# Fitting a minibinder to reactive intermediate/imine deaminase

The surface we are considering lies near the N terminus of reactive intermediate/imine deaminase. It comprises the first strand, the loop that follows it, part of another strand and the end of a helix.

The target sequence: MSKIGISPPGTKTYAPYTPAVVVGNHVWLSGQINIDAGDDIVSQTKGTLEKIDALLADAGTSKHDLVFVQVLLKTMDFYAPMNEVYGAWLEGVEVKPTRAAFAVDALPADALVEIVVQAVKSD

The starting minibinder, 89 residues long: SSTYTLLIGSGEEGLEVEYPADGSDEELEEMEELLREFAEENDLTATFNIEELDDPAYSRALNATFTSEDLSQAEISAALIAFFQRKAQ

Computed backbone of the complex, before any changes:
Amino acid sequence: MSKIGISPPGTKTYAPYTPAVVVGNHVWLSGQINIDAGDDIVSQTKGTLEKIDALLADAGTSKHDLVFVQVLLKTMDFYAPMNEVYGAWLEGVEVKPTRAAFAVDALPADALVEIVVQAVKSD
Amino acid sequence: SSTYTLLIGSGEEGLEVEYPADGSDEELEEMEELLREFAEENDLTATFNIEELDDPAYSRALNATFTSEDLSQAEISAALIAFFQRKAQ
Repeated sequence: MSKIGISPPGTKTYAPYTPAVVVGNHVWLSGQINIDAGDDIVSQTKGTLEKIDALLADAGTSKHDLVFVQVLLKTMDFYAPMNEVYGAWLEGVEVKPTRAAFAVDALPADALVEIVVQAVKSD
Repeated sequence: SSTYTLLIGSGEEGLEVEYPADGSDEELEEMEELLREFAEENDLTATFNIEELDDPAYSRALNATFTSEDLSQAEISAALIAFFQRKAQ
């Protein structure tokens, strides 16, 4: 069975995780954050989803093939503004993915949001 | 079944591929031959170089960059993944 790693250019092969992995038609992404997108939840959600779009494309798929999304939030106060950005991002997706969303004590690099996704590619 | 470990990502100049290897010239030559076959099947322009690595597991990497007049980087990536999935069977 093939297991193919997807990583941004310049990442060394000895990194402790792979940004995306393809096994058959199933695509697994590491959780994504984007603190450089801004200091607020709207900016970070939008920027994180843009990184996810890029990784999915490098893995040969898109958000239209998503089956599962996990949204980790610094606080549930961020749920409504995150959900507005997320809903707009999925505009045009015929069957939206399943989702879990919840608050955590802390995220890497003091991120406000982290998003984990899986996709299943069409043959 | 074979397992291929390739690092694939979109770069400024094209779709970038890195194949890390732990040693033999034959291993690198075999992978380059596969990547050239892939490029020919898809009418891609390909450039190659070998990079020395400072890594305990891998001494060298074969690097390739693919471009196309017709395919986007995302389309090249999808084709590359499919190519290696077929070869692994």

All structures and outcomes here are computed, and none has been confirmed by experiment. Each round edits the best design so far, called the reference, and is compared with it. Edits always refer to binder residues. Our first reference is the starting design, which the calculation cannot place reliably on the target.

## Round 1

What does T3N+I81V do? Predicted affinity stays about level, and the reference stands. In this variant, binder N3, in the opening loop, hydrogen-bonds to the backbone of target M1, while V81 in helix 2 rests against target I4 and V22. These contacts bring no clear advantage.

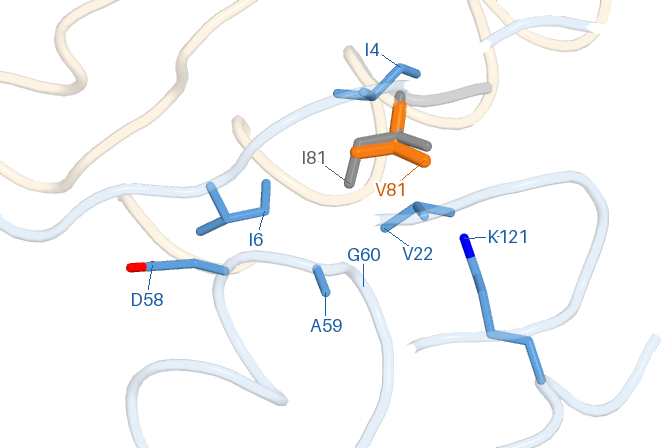
I81V near target I4, I6 and V22, with the old side chain gray, the new one orange and target residues blue. Dashes in these pictures mark polar contacts in a single prediction; the text counts only contacts that most of the models share.

## Round 2

How does L6Q+L7M+S77V+A78Y fare? It is disfavored by the calculation. Strand 1 trades its leucines for glutamine and methionine, and helix 2 gains bulk. Neither design has a dependable placement, so contacts cannot explain the decline.

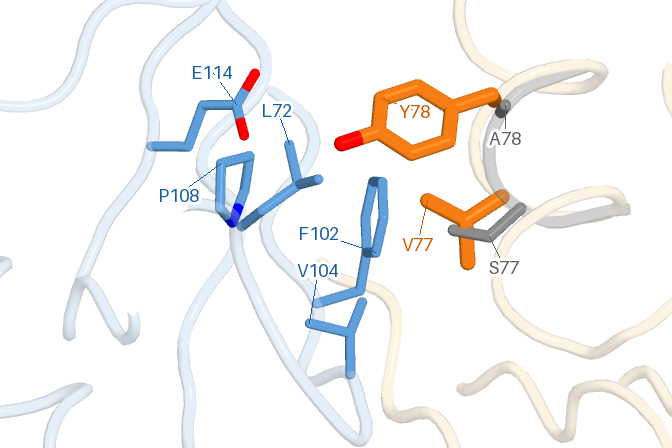
S77V+A78Y near target L72, F102 and V104, with the old binder laid onto the new pose.

## Round 3

What about Y4W+I81V? The prediction hardly moves. With a larger aromatic ring in strand 1 and a smaller side chain in helix 2, the binder's position remains uncertain.

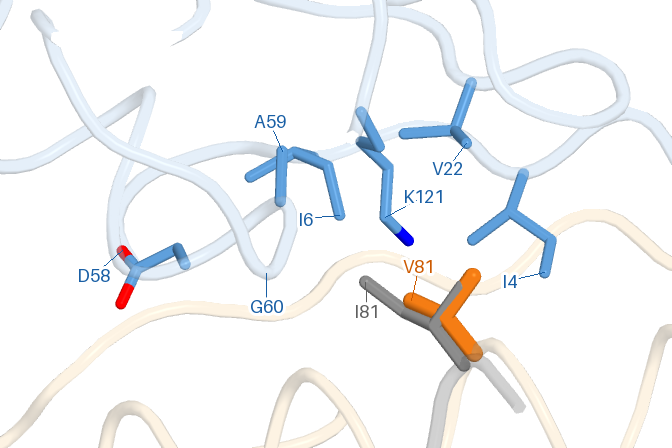
I81V with target I4, V22 and A59.

## Round 4

Where does G9M+D55I take us? Predicted affinity is essentially unchanged. Adding hydrophobic side chains to strand 1 and a loop does not settle the binder onto a site, and we keep the starting design.

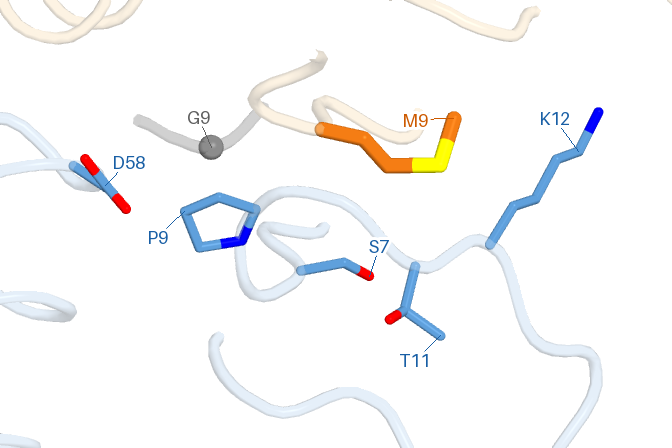
G9M beside target S7, P9 and T11.

## Round 5

What would you expect from S2K+T3N+T5Y+I8V? Predicted affinity rises sharply, and this becomes the reference.

The binder now has a defined position, with strand 1 pairing along the target's first strand through backbone hydrogen bonds. In the binder's opening loop, K2 hydrogen-bonds to target S2, and N3 to the backbone of target K3. On the strand, Y5 lies against target G5, S7 and T18 and hydrogen-bonds to S7. Binder V8 meets target I6 and D58 and pairs its backbone with S7.

Glycine leaves room for a broad ring, which may be why tyrosine suits this spot, but no edit can be credited individually.

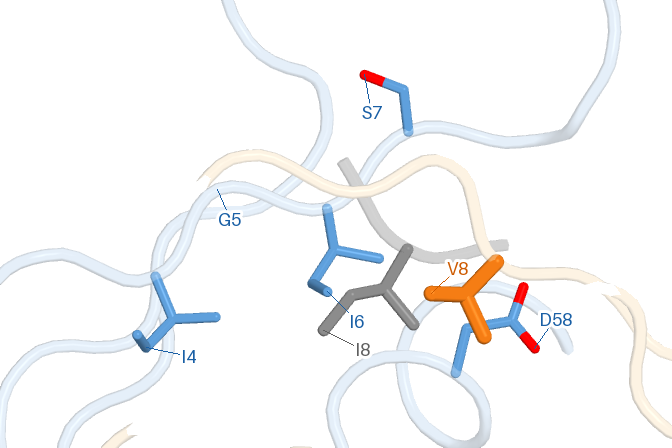
I8V facing target I6, S7 and D58.

## Round 6

What follows from L7R+E52D? The calculation strongly favors it, and both edits carry forward.

Binder L7 in strand 1 lies against target S7 and P9. Arginine keeps the S7 contact and reaches along the target loop, hydrogen-bonding to T13 and the backbone of T11. Elsewhere, binder E18 gains a bond to the backbone of target G10, D55 one to the backbone of target T13, and D54 a salt bridge with target K12. Position 52, in strand 3, has no lasting target contact before or after, so arginine is the likelier cause.

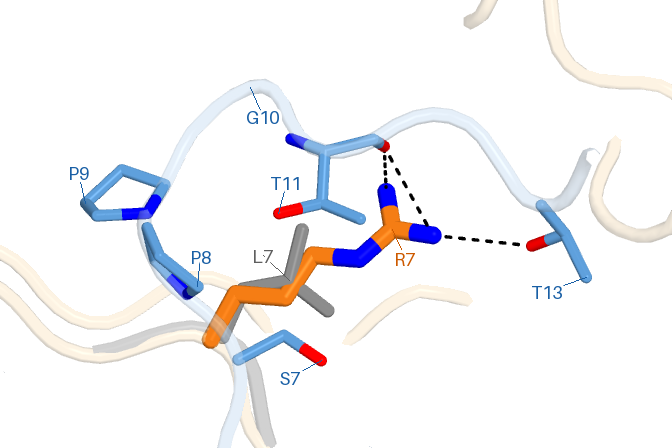
L7R alongside target S7, P9, T11 and T13.

## Round 7

How does the design respond to Y4F+L6K+D55R? Predicted affinity falls steeply, and the placement becomes unreliable. In the reference, binder Y4 and L6 pair with the target strand, while D55 sits against target K12 and bonds to T13. Arginine might repel that lysine, and a charge at position 6 might unsettle strand 1.

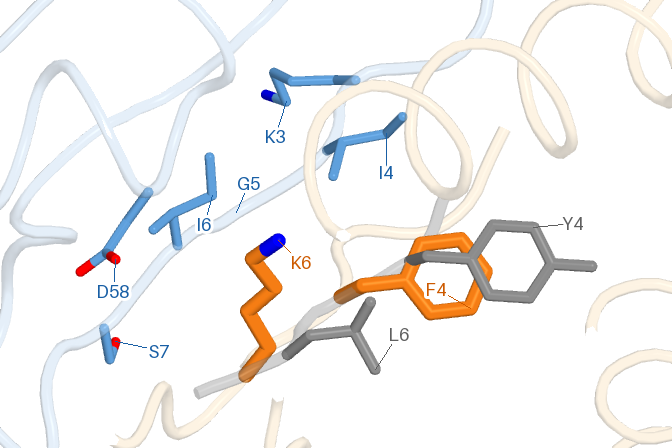
Y4F+L6K along target K3, I4, G5 and I6.

## Round 8

What happens with K2R+Y4E+L6V+F84M? Predicted affinity falls. Backbone pairing survives at binder positions 4 and 6, and M84 in helix 2 meets target I4 more fully than phenylalanine does. However, binder positions 2 and 88 lose their hydrogen bonds to target S2, Y5 leaves target T18, and V8 leaves target I6. Pairing alone seems insufficient.

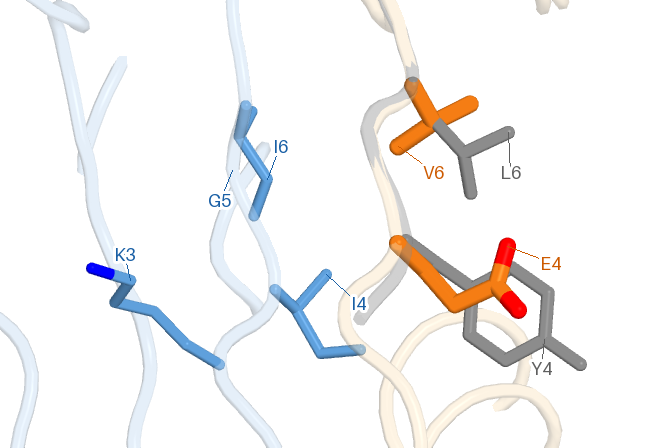
Y4E+L6V opposite target K3, I4 and G5.

## Round 9

Which way does R7N+V8I+E27A+S77A go? It is heavily disfavored by the calculation. Binder N7 touches target S7 and P8 but lacks arginine's bonds to T11 and T13, and the salt bridge from binder D54 disappears. I8 and A77 keep their predecessors' partners, and position 27 in helix 1 has none, so the shorter reach at position 7 is the leading suspect.

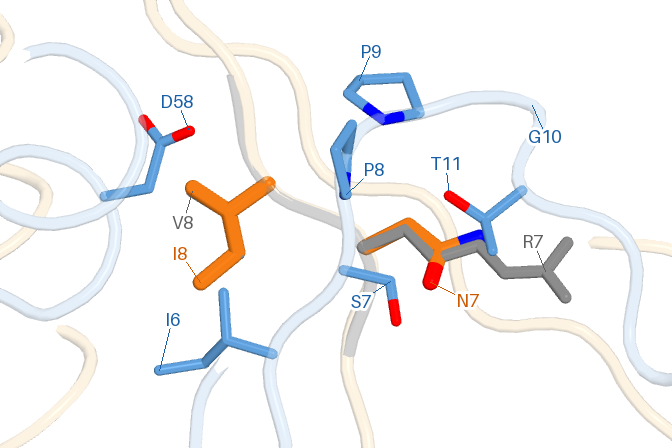
R7N+V8I near target I6, S7, P8 and D58.

## Round 10

What do you make of N3Q+V8L+E18L+D55E? Predicted affinity falls a long way. Binder L8 keeps valine's contacts, but L18 in strand 2 has no side-chain acceptor for the backbone of target G10. Q3 loses the bond to target K3, and E55 those to target T13. Each of these two is only a methylene longer than before, suggesting that length matters as well as polarity.

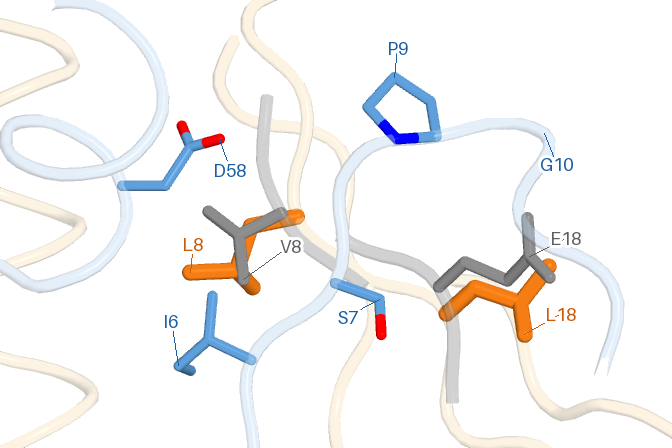
V8L+E18L with target I6, P9 and G10.

## Round 11

And S1L+E18D+Y58F? The calculation disfavors it by a wide margin. Binder D18 keeps the charge but loses the bond to target G10, plausibly because it is shorter. Binder F58 leans on target Y14, where tyrosine only grazes T13, and R7 also swaps T13 for Y14. The D54 salt bridge and D55's bond to the target backbone go too. Position 1 remains peripheral.

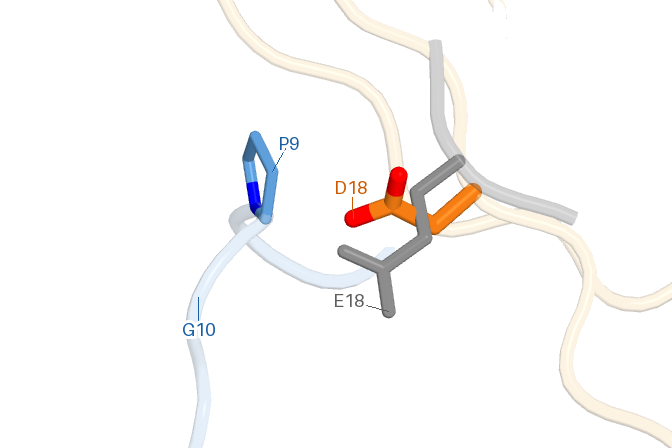
E18D next to target P9 and G10.

## Round 12

What comes of R7Q+V8D+D55N+F84H? There is a large fall in predicted affinity, and the binder shifts. Its Q7 and D8 merely skim the target loop, and N55 trades hydrogen bonds to target T13 for contact with Y14, although H84 meets target I4. Aspartate probably suits valine's old place poorly, next to the target's hydrophobic I6 and acidic D58.

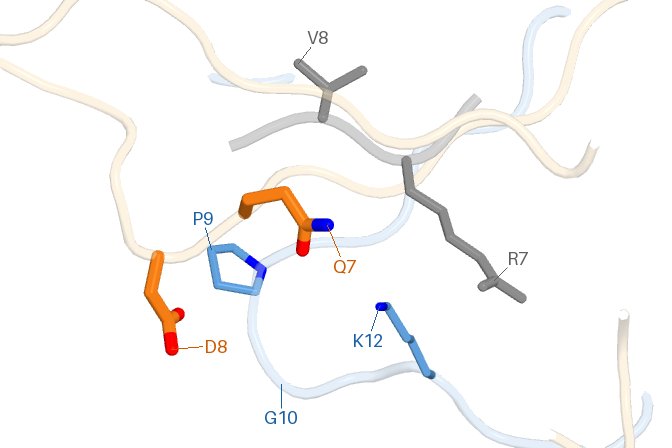
R7Q+V8D near target P9, G10 and K12, with the old binder laid onto the new pose.

## Round 13

How does N3Q+L6Q+S77H compare? It is strongly disfavored by the calculation, which no longer finds a trustworthy arrangement. In the reference, binder N3 bonds to target K3, L6 pairs with target G5 and S7, and the small S77 sits against target D58. Disturbing any of these could contribute.

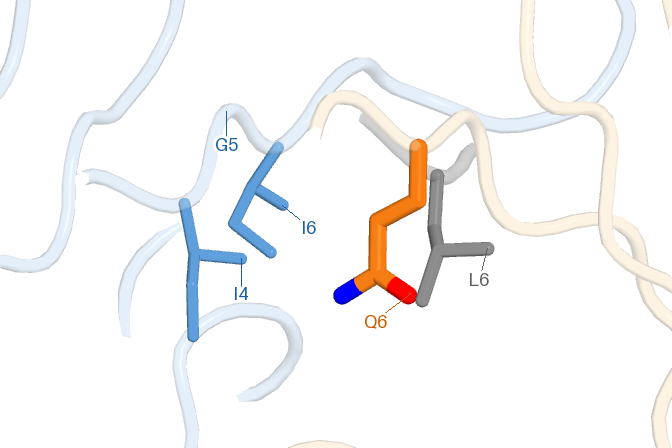
L6Q beside target I4, G5 and I6.

## Round 14

What is the effect of S1D+K2F+L6P+E16V? Predicted affinity falls sharply. The binder moves, losing the pairing at position 6 and the bond from position 2 to target S2. Proline has no backbone NH to donate, a likely reason the pairing breaks. Binder V16 gains closer contact with target P9, but any benefit is hidden.

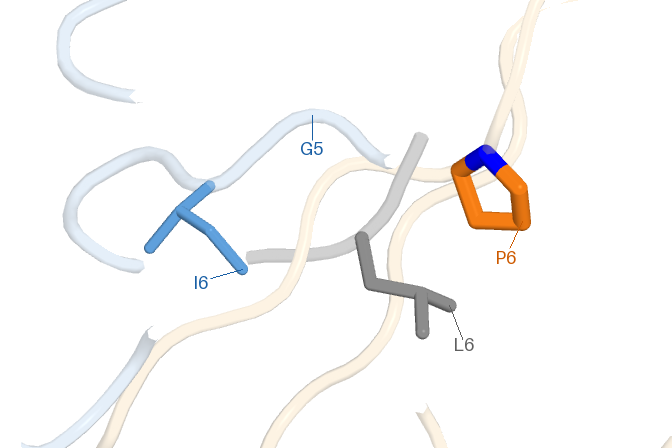
L6P opposite target G5 and I6.

## Round 15

Where does Y5N+L6N+V8H+I81V land? Predicted affinity falls far below the reference, and the binder has no clear seat. Strand 1 gives up the ring over target G5, the leucine at position 6 and the valine against target I6. Losing so much nonpolar surface is a reasonable explanation, though an untested one.

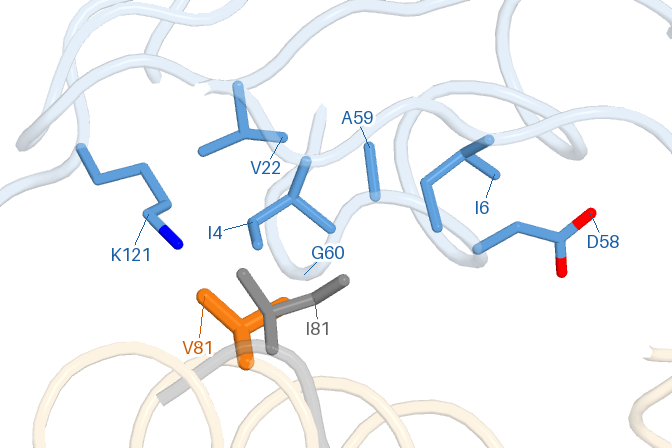
I81V near target I6, V22 and A59, with the variant laid onto the earlier design's pose.

## Round 16

What does E16I+I81V+F84M bring? Predicted affinity rises, and all three edits join the reference.

In strand 2, binder E16 only brushes target P9, whereas isoleucine settles against its nonpolar ring, and binder E18 now contacts it too. In helix 2, V81 keeps target V22 and A59 but gives up I6, and M84 is as marginal to target I4 as phenylalanine. Better cover of P9 is the most plausible source of the gain, although E16I is never tested alone.

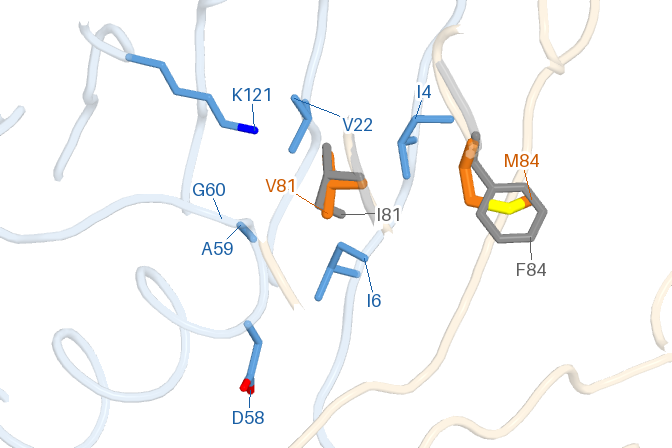
I81V+F84M facing target I4, V22 and A59.

## Round 17

How about K2F+L6F+A88S? It is disfavored by the calculation, so the reference holds. Binder F6 preserves backbone pairing, and S88 in helix 2 still hydrogen-bonds to target S2. But F2 loses its own bond to that serine, and binder N3 and Y4 lose their snug contact with target K3 and I4. A new bond from binder S1 to target M1 apparently does not compensate.

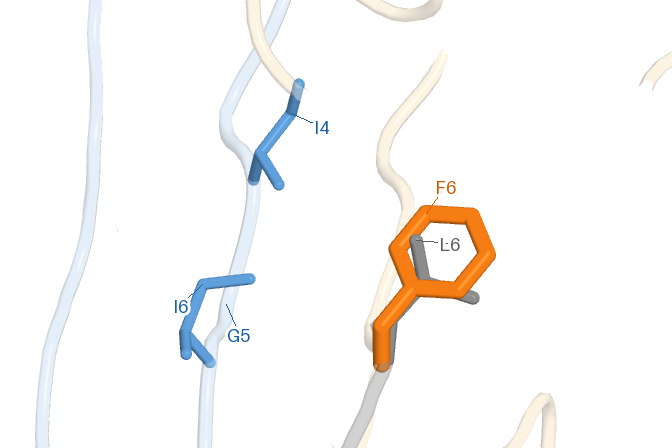
L6F alongside target I4, G5 and I6.

## What this target wants

The best design comes from round 16. It carries S2K+T3N+T5Y+L7R+I8V+E16I+E52D+I81V+F84M, with a confidently modelled interface and a predicted affinity far above that of the start.

Its sequence: SKNYYLRVGSGEEGLIVEYPADGSDEELEEMEELLREFAEENDLTATFNIEDLDDPAYSRALNATFTSEDLSQAEISAALVAFMQRKAQ

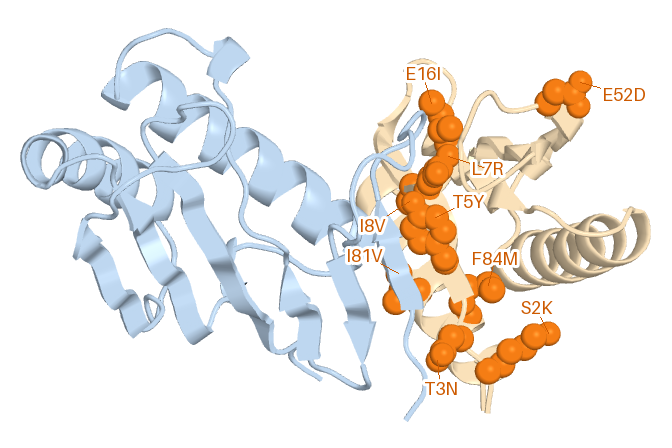
The final complex, with the target pale blue, the binder pale orange and side chains that differ from the start as orange spheres.

The predictions favor a binder strand that pairs with target K3, G5 and S7 through the backbone of positions 4, 6 and 8. The preferred strand is led in by K2 and N3, places tyrosine at 5 over target G5, and offers a compact hydrophobic side chain at 8 to target I6. Leucine stays at 6, perhaps because it supports the binder's own fold: every set of edits replacing it is disfavored.

At the target loop, the predictions favor polar groups with suitable reach: binder R7 for target T11 and T13, E18 for the G10 backbone, and D54 and D55 for K12 and T13. Hydrophobic I16 covers target P9. Binder helix 2 completes the interface, with small S77 and A78 against target D58 and G60, V81 against V22 and A59, Q85 bonding to G24, and A88 to S2.

The disfavored variants include those with proline or polar residues at binder position 6, aspartate or histidine at 8, shorter side chains at 7, and altered length or charge at 18 and 55. Since these edits always come in groups, each preference at a single position remains an inference.